The target is antibiotic biosynthesis monooxygenase from Kutzneria sp. CA-103260.

Target sequence: MSNGAVIIISVTTTLADRSDRDRLAELLTASRVETLKEPGVVEYKITADFRDPRVLHSLEIYRDEAGLRAHAEAPHLRAVLAATSTMDIKMDATAWTGDTEPFDLSSFLV

Starting minibinder: MKKVKKLLEKHLKELVENPNYRLEVQKISDKVFLVDVIDIDDPDDIEVSIFILIHFKSPNEAEVTPYGDGAYSETFEV

Structure prediction before any mutation:
Amino acid sequence: MSNGAVIIISVTTTLADRSDRDRLAELLTASRVETLKEPGVVEYKITADFRDPRVLHSLEIYRDEAGLRAHAEAPHLRAVLAATSTMDIKMDATAWTGDTEPFDLSSFLV
Amino acid sequence: MKKVKKLLEKHLKELVENPNYRLEVQKISDKVFLVDVIDIDDPDDIEVSIFILIHFKSPNEAEVTPYGDGAYSETFEV
């Protein structure tokens, strides 16, 4: 068993339009300041898709499951979700470990 | 680190040789590296940030995922 393997999550997020995409990007970028302070977060990157103005890409890297769970429960993430509660947001996420094993996100999708 | 730079030079040559970009490599773990592609003219604009995940699946095989024009992975032998 590979203890201490990082958890890597690749997320593609599609909003209804450019305006919602830009608003979410702004909120996530501000929230990222706090996210990077979390001891369980190794890296947190966000970029806008070059071709589709509705789309954001995120790469999230956590030290372990506890780090992922702590981020999932973070007040600054909850604030982003509250601020975007009326948006139509589609998220496609894939997760794996640094040891190349699939990671099951189902217990973290609330 | 040397394997990552050789991989970039061999398979992502257009990015390496582009005078508008600077590449910075970050080691995440023994098998996982992140490359930031920095626009020299606008290094702080996160909406044009491009980054590349490099994940060594074995000593001889790396999965490379650039983020920005979609997020599609390609595997290279090293």

All structures and effects described here are computed predictions for the binding interface, not measurements.

The first candidate makes the binder edits Q26E, S49D and F51I. Q26 grazes target E43, S49 makes a backbone hydrogen bond with target T47, and F51 rests on target K45, I46, T47 and L59. Applied together, the edits are predicted to be highly detrimental to binding. The backbone bond survives, but I51 reaches only target K45 and T47, and E26 puts like charge beside target E43. Lost packing and repulsion may both contribute.

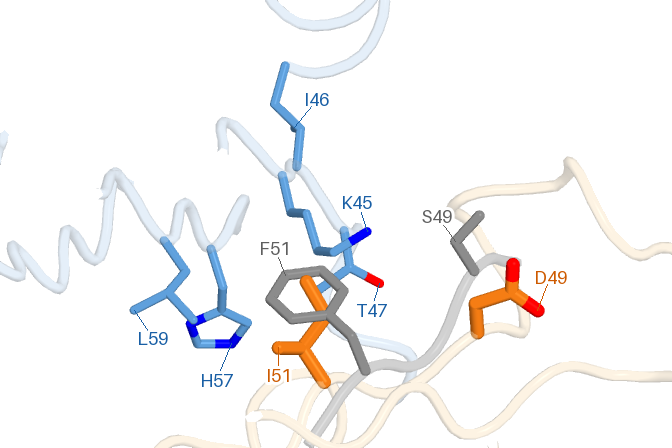
F51I and S49D near target K45, T47 and L59, with old side chains gray, new ones orange and target residues blue. These views use one predicted model apiece and draw its polar contacts as dashes; the discussion ignores those that don't recur across predictions.

Next come S49H, L53Q and A71R. Besides the backbone bond at binder S49, these positions supply packing: L53 against target L59 and W96, A71 against target H57. The prediction places this candidate far below the baseline. The pose shifts, Q53 loses target L59, and R71 only brushes the target. Polar side chains probably suit these packing sites poorly.

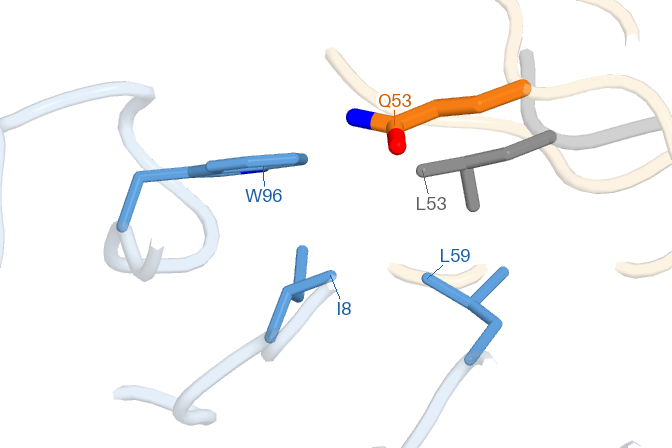
L53Q beside target I8, L59 and W96.

I46L and F56M alter binder residues that lie only lightly against the target, near T47 and T100 respectively. Following these edits, predicted binding is essentially unchanged. L46 gains packing and backbone bonds around target T47 and A48, while binder H55 loses its hydrogen bonds, so gains and losses may cancel.

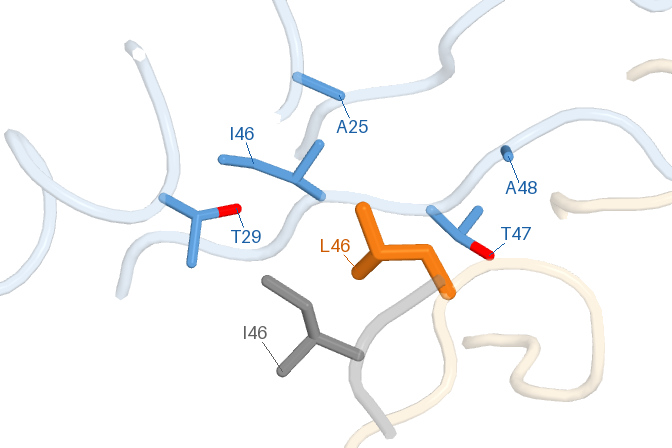
I46L beside target I46, T47 and A48.

F51Y and H55T change the binder ring lying across target K45 and L59 and the histidine bonded to target W96 and the G98 backbone. The pair is predicted to be neutral for binding. Y51 keeps most of the packing and bonds to the backbone of target S58 and L59, perhaps offsetting the bonds that the shorter T55 cannot make.

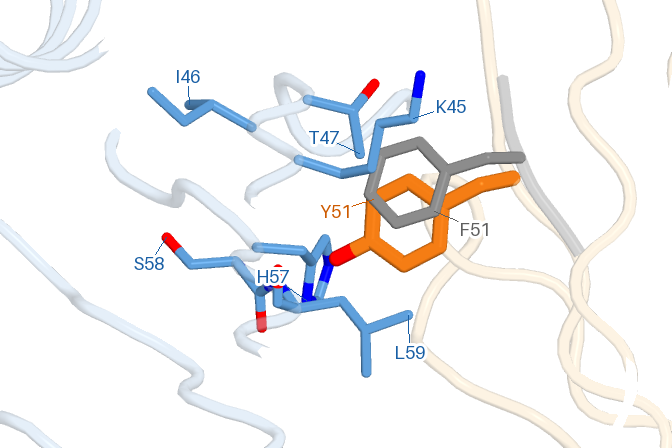
F51Y among target K45, T47, S58 and L59.

Another candidate combines I50V, G68T and G70A. Binder I50 has no stable contact, while the loop glycines G68 and G70 make backbone bonds with target F50 and D49. It ranks far below the baseline in predicted binding. T68 keeps its bond, but A70 loses the one to target D49. This loop may need the small size or backbone freedom of glycine.

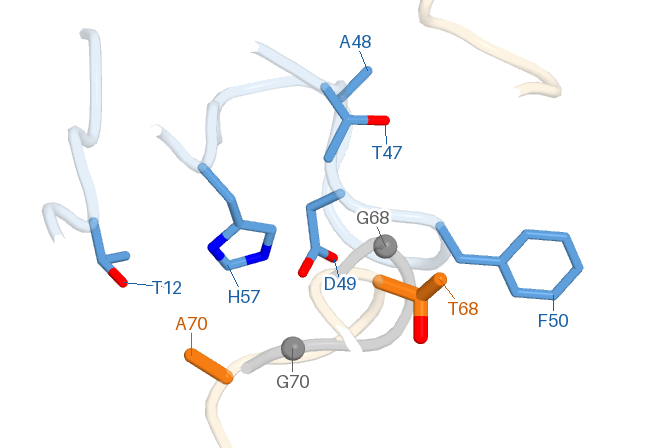
G68T and G70A near target D49, F50 and H57.

H55Q and A71V replace the binder's partner for target W96 and G98 and the alanine resting on target H57. With these edits, the complex shows improved predicted binding, and both enter the baseline. Q55 keeps the histidine's hydrogen bonds and adds one to the target T97 backbone, while V71 offers target H57 a larger nonpolar surface. Salt bridges also appear from binder K31 to target D99 and from binder E47 to target R21. Either edit could be responsible.

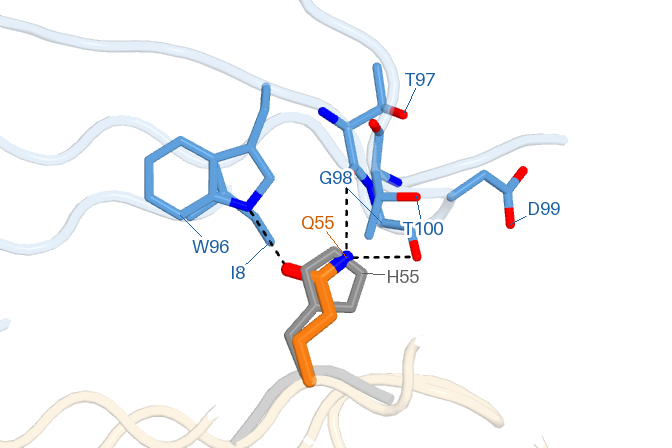
H55Q beside target W96, T97, G98 and T100.

Q26R, E47D and V71P follow. In the baseline, Q26 skims target V42 and E43, E47 pairs with target R18 and R21, and V71 leans on target H57. The set is predicted to be detrimental to binding. Yet R26 gains a salt bridge to target E43, and D47 and P71 keep their predecessors' partners. The contacts do not readily explain the decline.

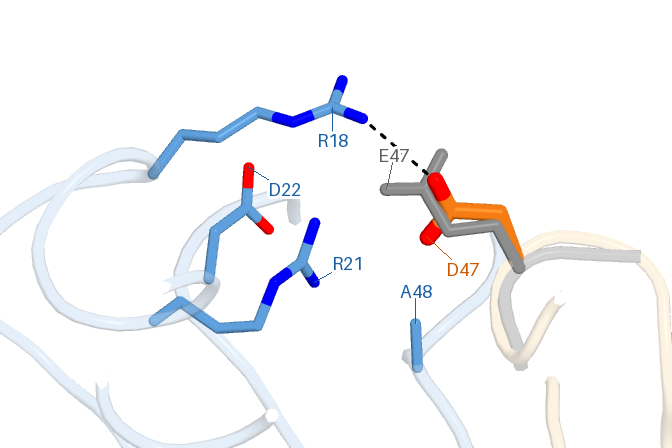
E47D near target R18, R21 and D22.

L34W, E47H and Y67V touch three regions. Binder L34 lies against target E43 and K45, E47 holds the target arginines, and Y67 bonds to target S10 while covering L59. The calculation puts this candidate far below the baseline. W34 moves to target L59, H47 forms no salt bridges, and V67 meets only target H57. Any of these displaced interactions could matter.

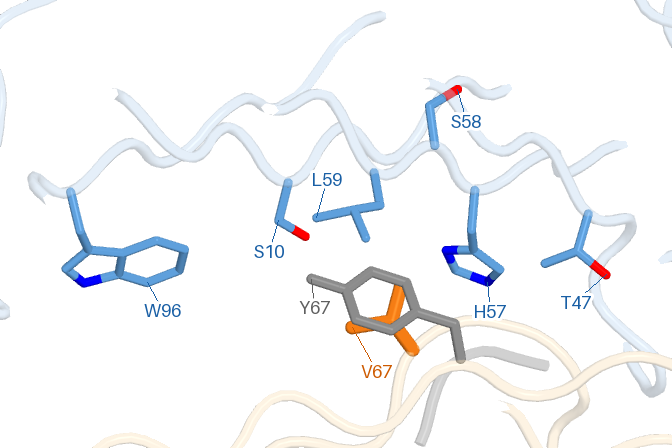
Y67V near target S10, H57 and L59.

K31Y and D36Q replace the binder residues salt-bridged to target D99 and K45. After these edits, predicted binding is severely impaired. Y31 merely grazes target G98, Q36 retains a hydrogen bond to target K45, and binder Q55 loses its bonds to the target's W96–G98 stretch. Removing both charge pairs while disturbing that network is a plausible cause.

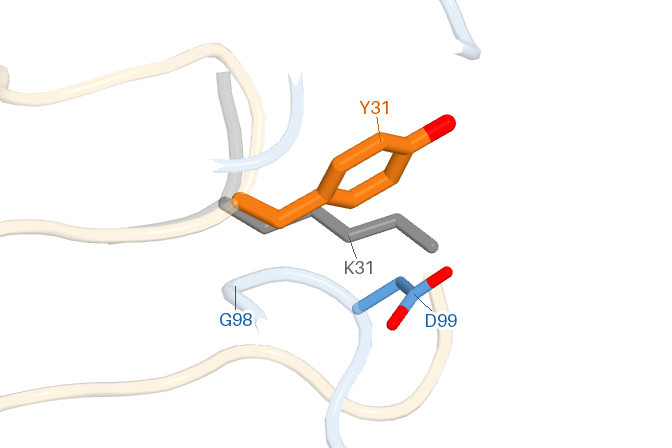
K31Y near target G98 and D99.

The next candidate carries I28V, E47K and L53M. Binder I28 sits against target V6, V42 and I61, E47 against the arginines, and L53 against target L59 and W96. These edits are predicted to be very harmful to binding. In a shifted pose, V28 keeps only target I61, M53 keeps only target W96, and K47 finds no lasting partner. Thinner packing and a positive charge near the arginines probably compound each other.

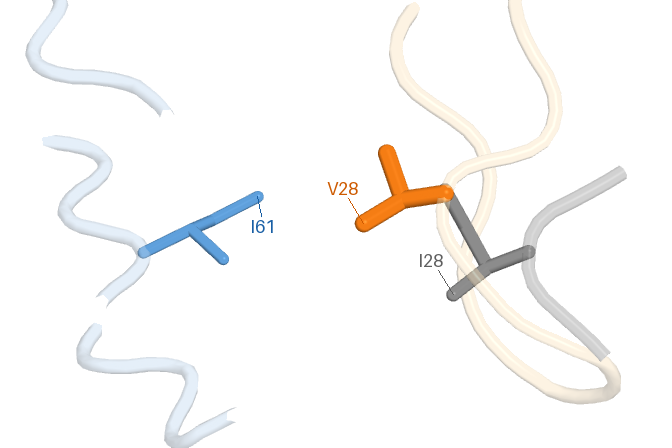
I28V beside target I61, with the old binder laid onto the new pose.

I28L and G70I revisit the binder isoleucine on target V6, V42 and I61 and the glycine bonded to target D49. Modelling places the pair far below the baseline. Like valine, L28 reaches only target I61, and I70 leaves the interface. Isoleucine's shape at 28 and the absence of a side chain at 70 may both be important, though neither is tested alone.

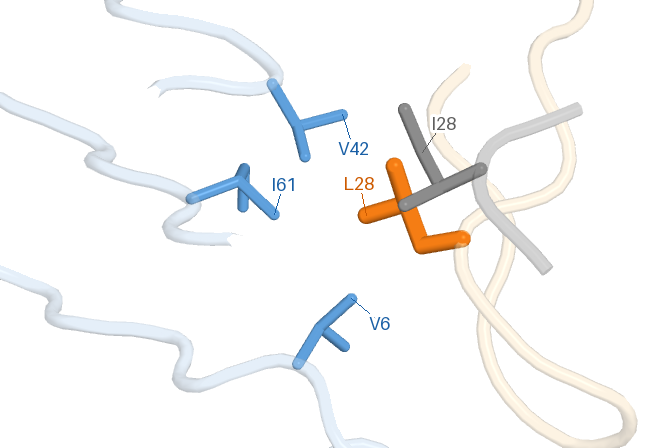
I28L near target V6, V42 and I61.

K31R, I46F and E47Q alter the binder's salt bridge to target D99, its backbone bonds with target T47 and A48, and its pairing with the arginines. Following these edits, predicted binding stays about the same. All those interactions fade, and F46 settles against target R32. That new contact may compensate; evidently the salt bridges at 31 and 47 are not indispensable in the model.

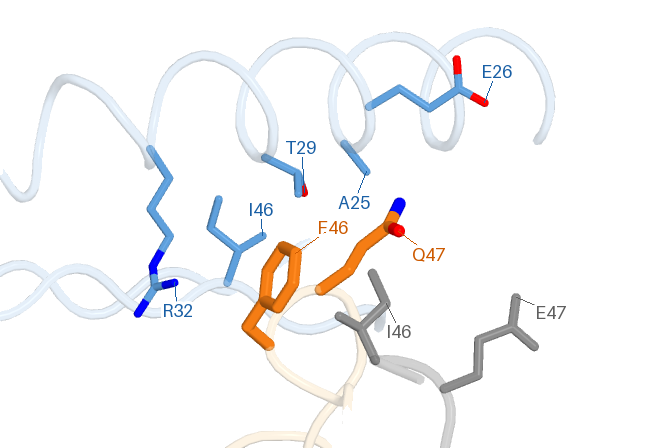
E47Q and I46F near target T29, R32 and I46, with the old binder laid onto the new pose.

E47D and V71G shorten the binder side chains facing target R18 and R21 and target H57. The combination is predicted to be detrimental to binding. D47 keeps both salt bridges, but G71 loses target H57, and nearby binder D69 releases target R51. The loop may have lost support, although E47D, shared with an earlier decline, cannot be cleared.

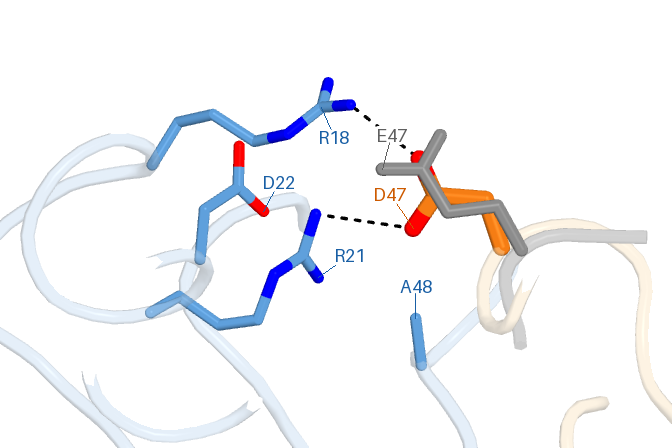
E47D beside target R18, R21 and D22.

S49A, K57E and P66K come next. Of the old binder residues, only S49 has a steady contact, its backbone bond with target T47. This candidate ranks above the baseline in predicted binding and replaces it. A49 keeps the bond and adds packing on target T47, whereas E57 just skims target T100 and K66 stays clear. Alanine's nonpolar fit is a likely contributor, though it is not isolated.

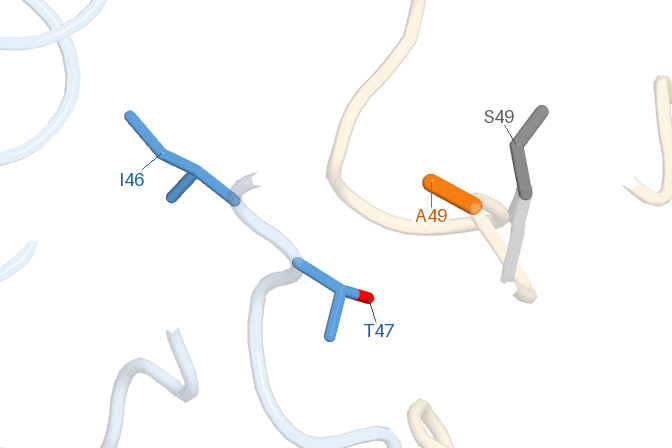
S49A beside target I46 and T47.

D41E and E57I change one binder residue with no steady contact and one at the fringe of target T100. With these edits, the complex shows essentially unchanged predicted binding. Neither new side chain engages the target, though binder Q55 regains the bonds to the target T97 and G98 backbone that lapsed in the preceding candidate.

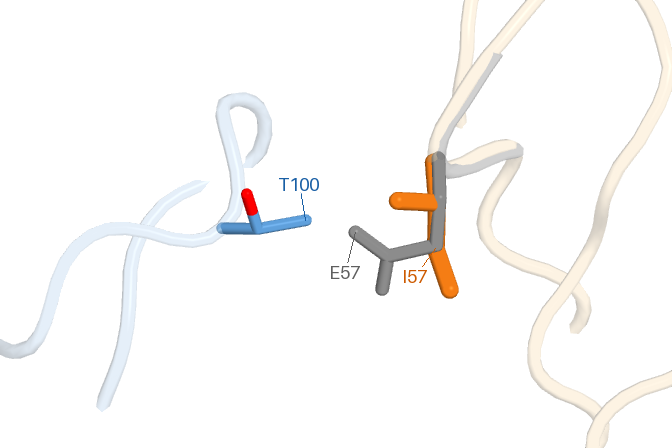
E57I near target T100.

D42N, E57I and E77D combine the same fringe position with two binder acids that lack steady contacts. They are predicted to be beneficial for binding, and all join the baseline. The new residues make almost no contact, but binder L53 rests on target W96 again and Q55 recovers its bonds to the target backbone. Since E57I also appears in a neutral candidate, it cannot simply take the credit; the effect may be indirect.

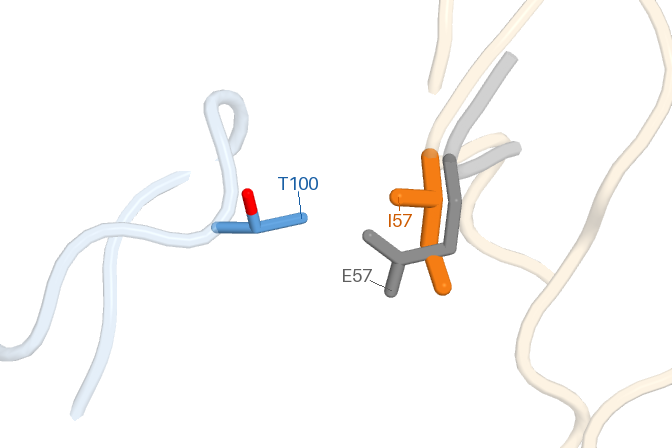
E57I with target T100.

Another candidate introduces I57Q, Y67L and D69E. Binder I57 brushes target T100, Y67 bonds to target S10 and covers L59, and D69 lies on target F50 and forms a salt bridge with R51. The prediction puts it far below the baseline. Q57 gains a bond to target T100, but L67 loses target S10 and E69 loses target R51. Leucine lacks tyrosine's ring and hydroxyl, and glutamate may be too long for this loop.

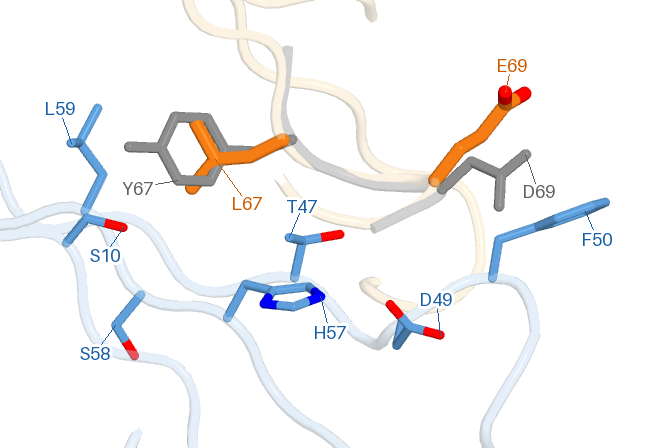
Y67L and D69E near target S10, F50 and L59.

The best design overall is the baseline reached with D42N, E57I and E77D. Relative to the start it carries D42N, S49A, H55Q, K57I, P66K, A71V and E77D, and it is predicted to bind far better, with a confidently modelled interface.

Final sequence: MKKVKKLLEKHLKELVENPNYRLEVQKISDKVFLVDVIDIDNPDDIEVAIFILIQFISPNEAEVTKYGDGVYSETFDV

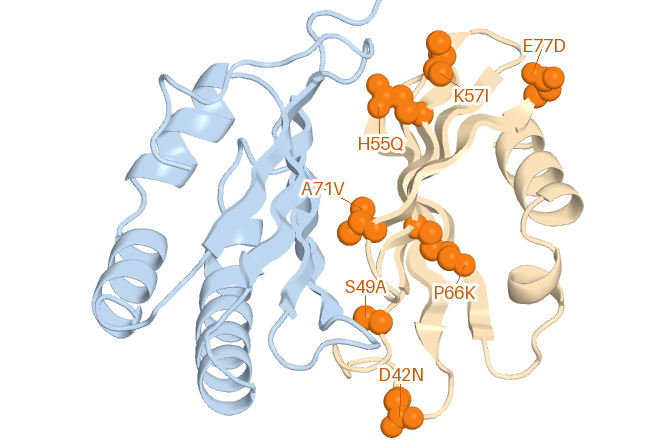
The final complex, with the target pale blue, the binder pale orange and side chains that differ from the start as orange spheres.

The predictions favor a binder that covers this target's strands with well-fitted nonpolar side chains: isoleucine at binder 28 for target V6, V42 and I61, leucines at 34 and 53, an aromatic ring at 51 over target K45, T47 and L59, and alanine at 49 and valine at 71 against target T47 and H57. Around these, they favor tyrosine at binder 67 for target S10, glutamine at 55 for target W96–G98, and aspartates at 36 and 69 for target K45 and R51. Glycines at binder 68 and 70 suit backbone bonding with target F50 and D49. The charge pairs at binder 31 and 47 appear more negotiable.

The changes to avoid are trimming the ring at binder 51 or 67, reshaping 28, adding bulk to the glycine loop, putting polar residues at 53 or 71, and placing like charges near target E43, R18 or R21. Because every candidate combines edits, these preferences remain inferences about individual positions.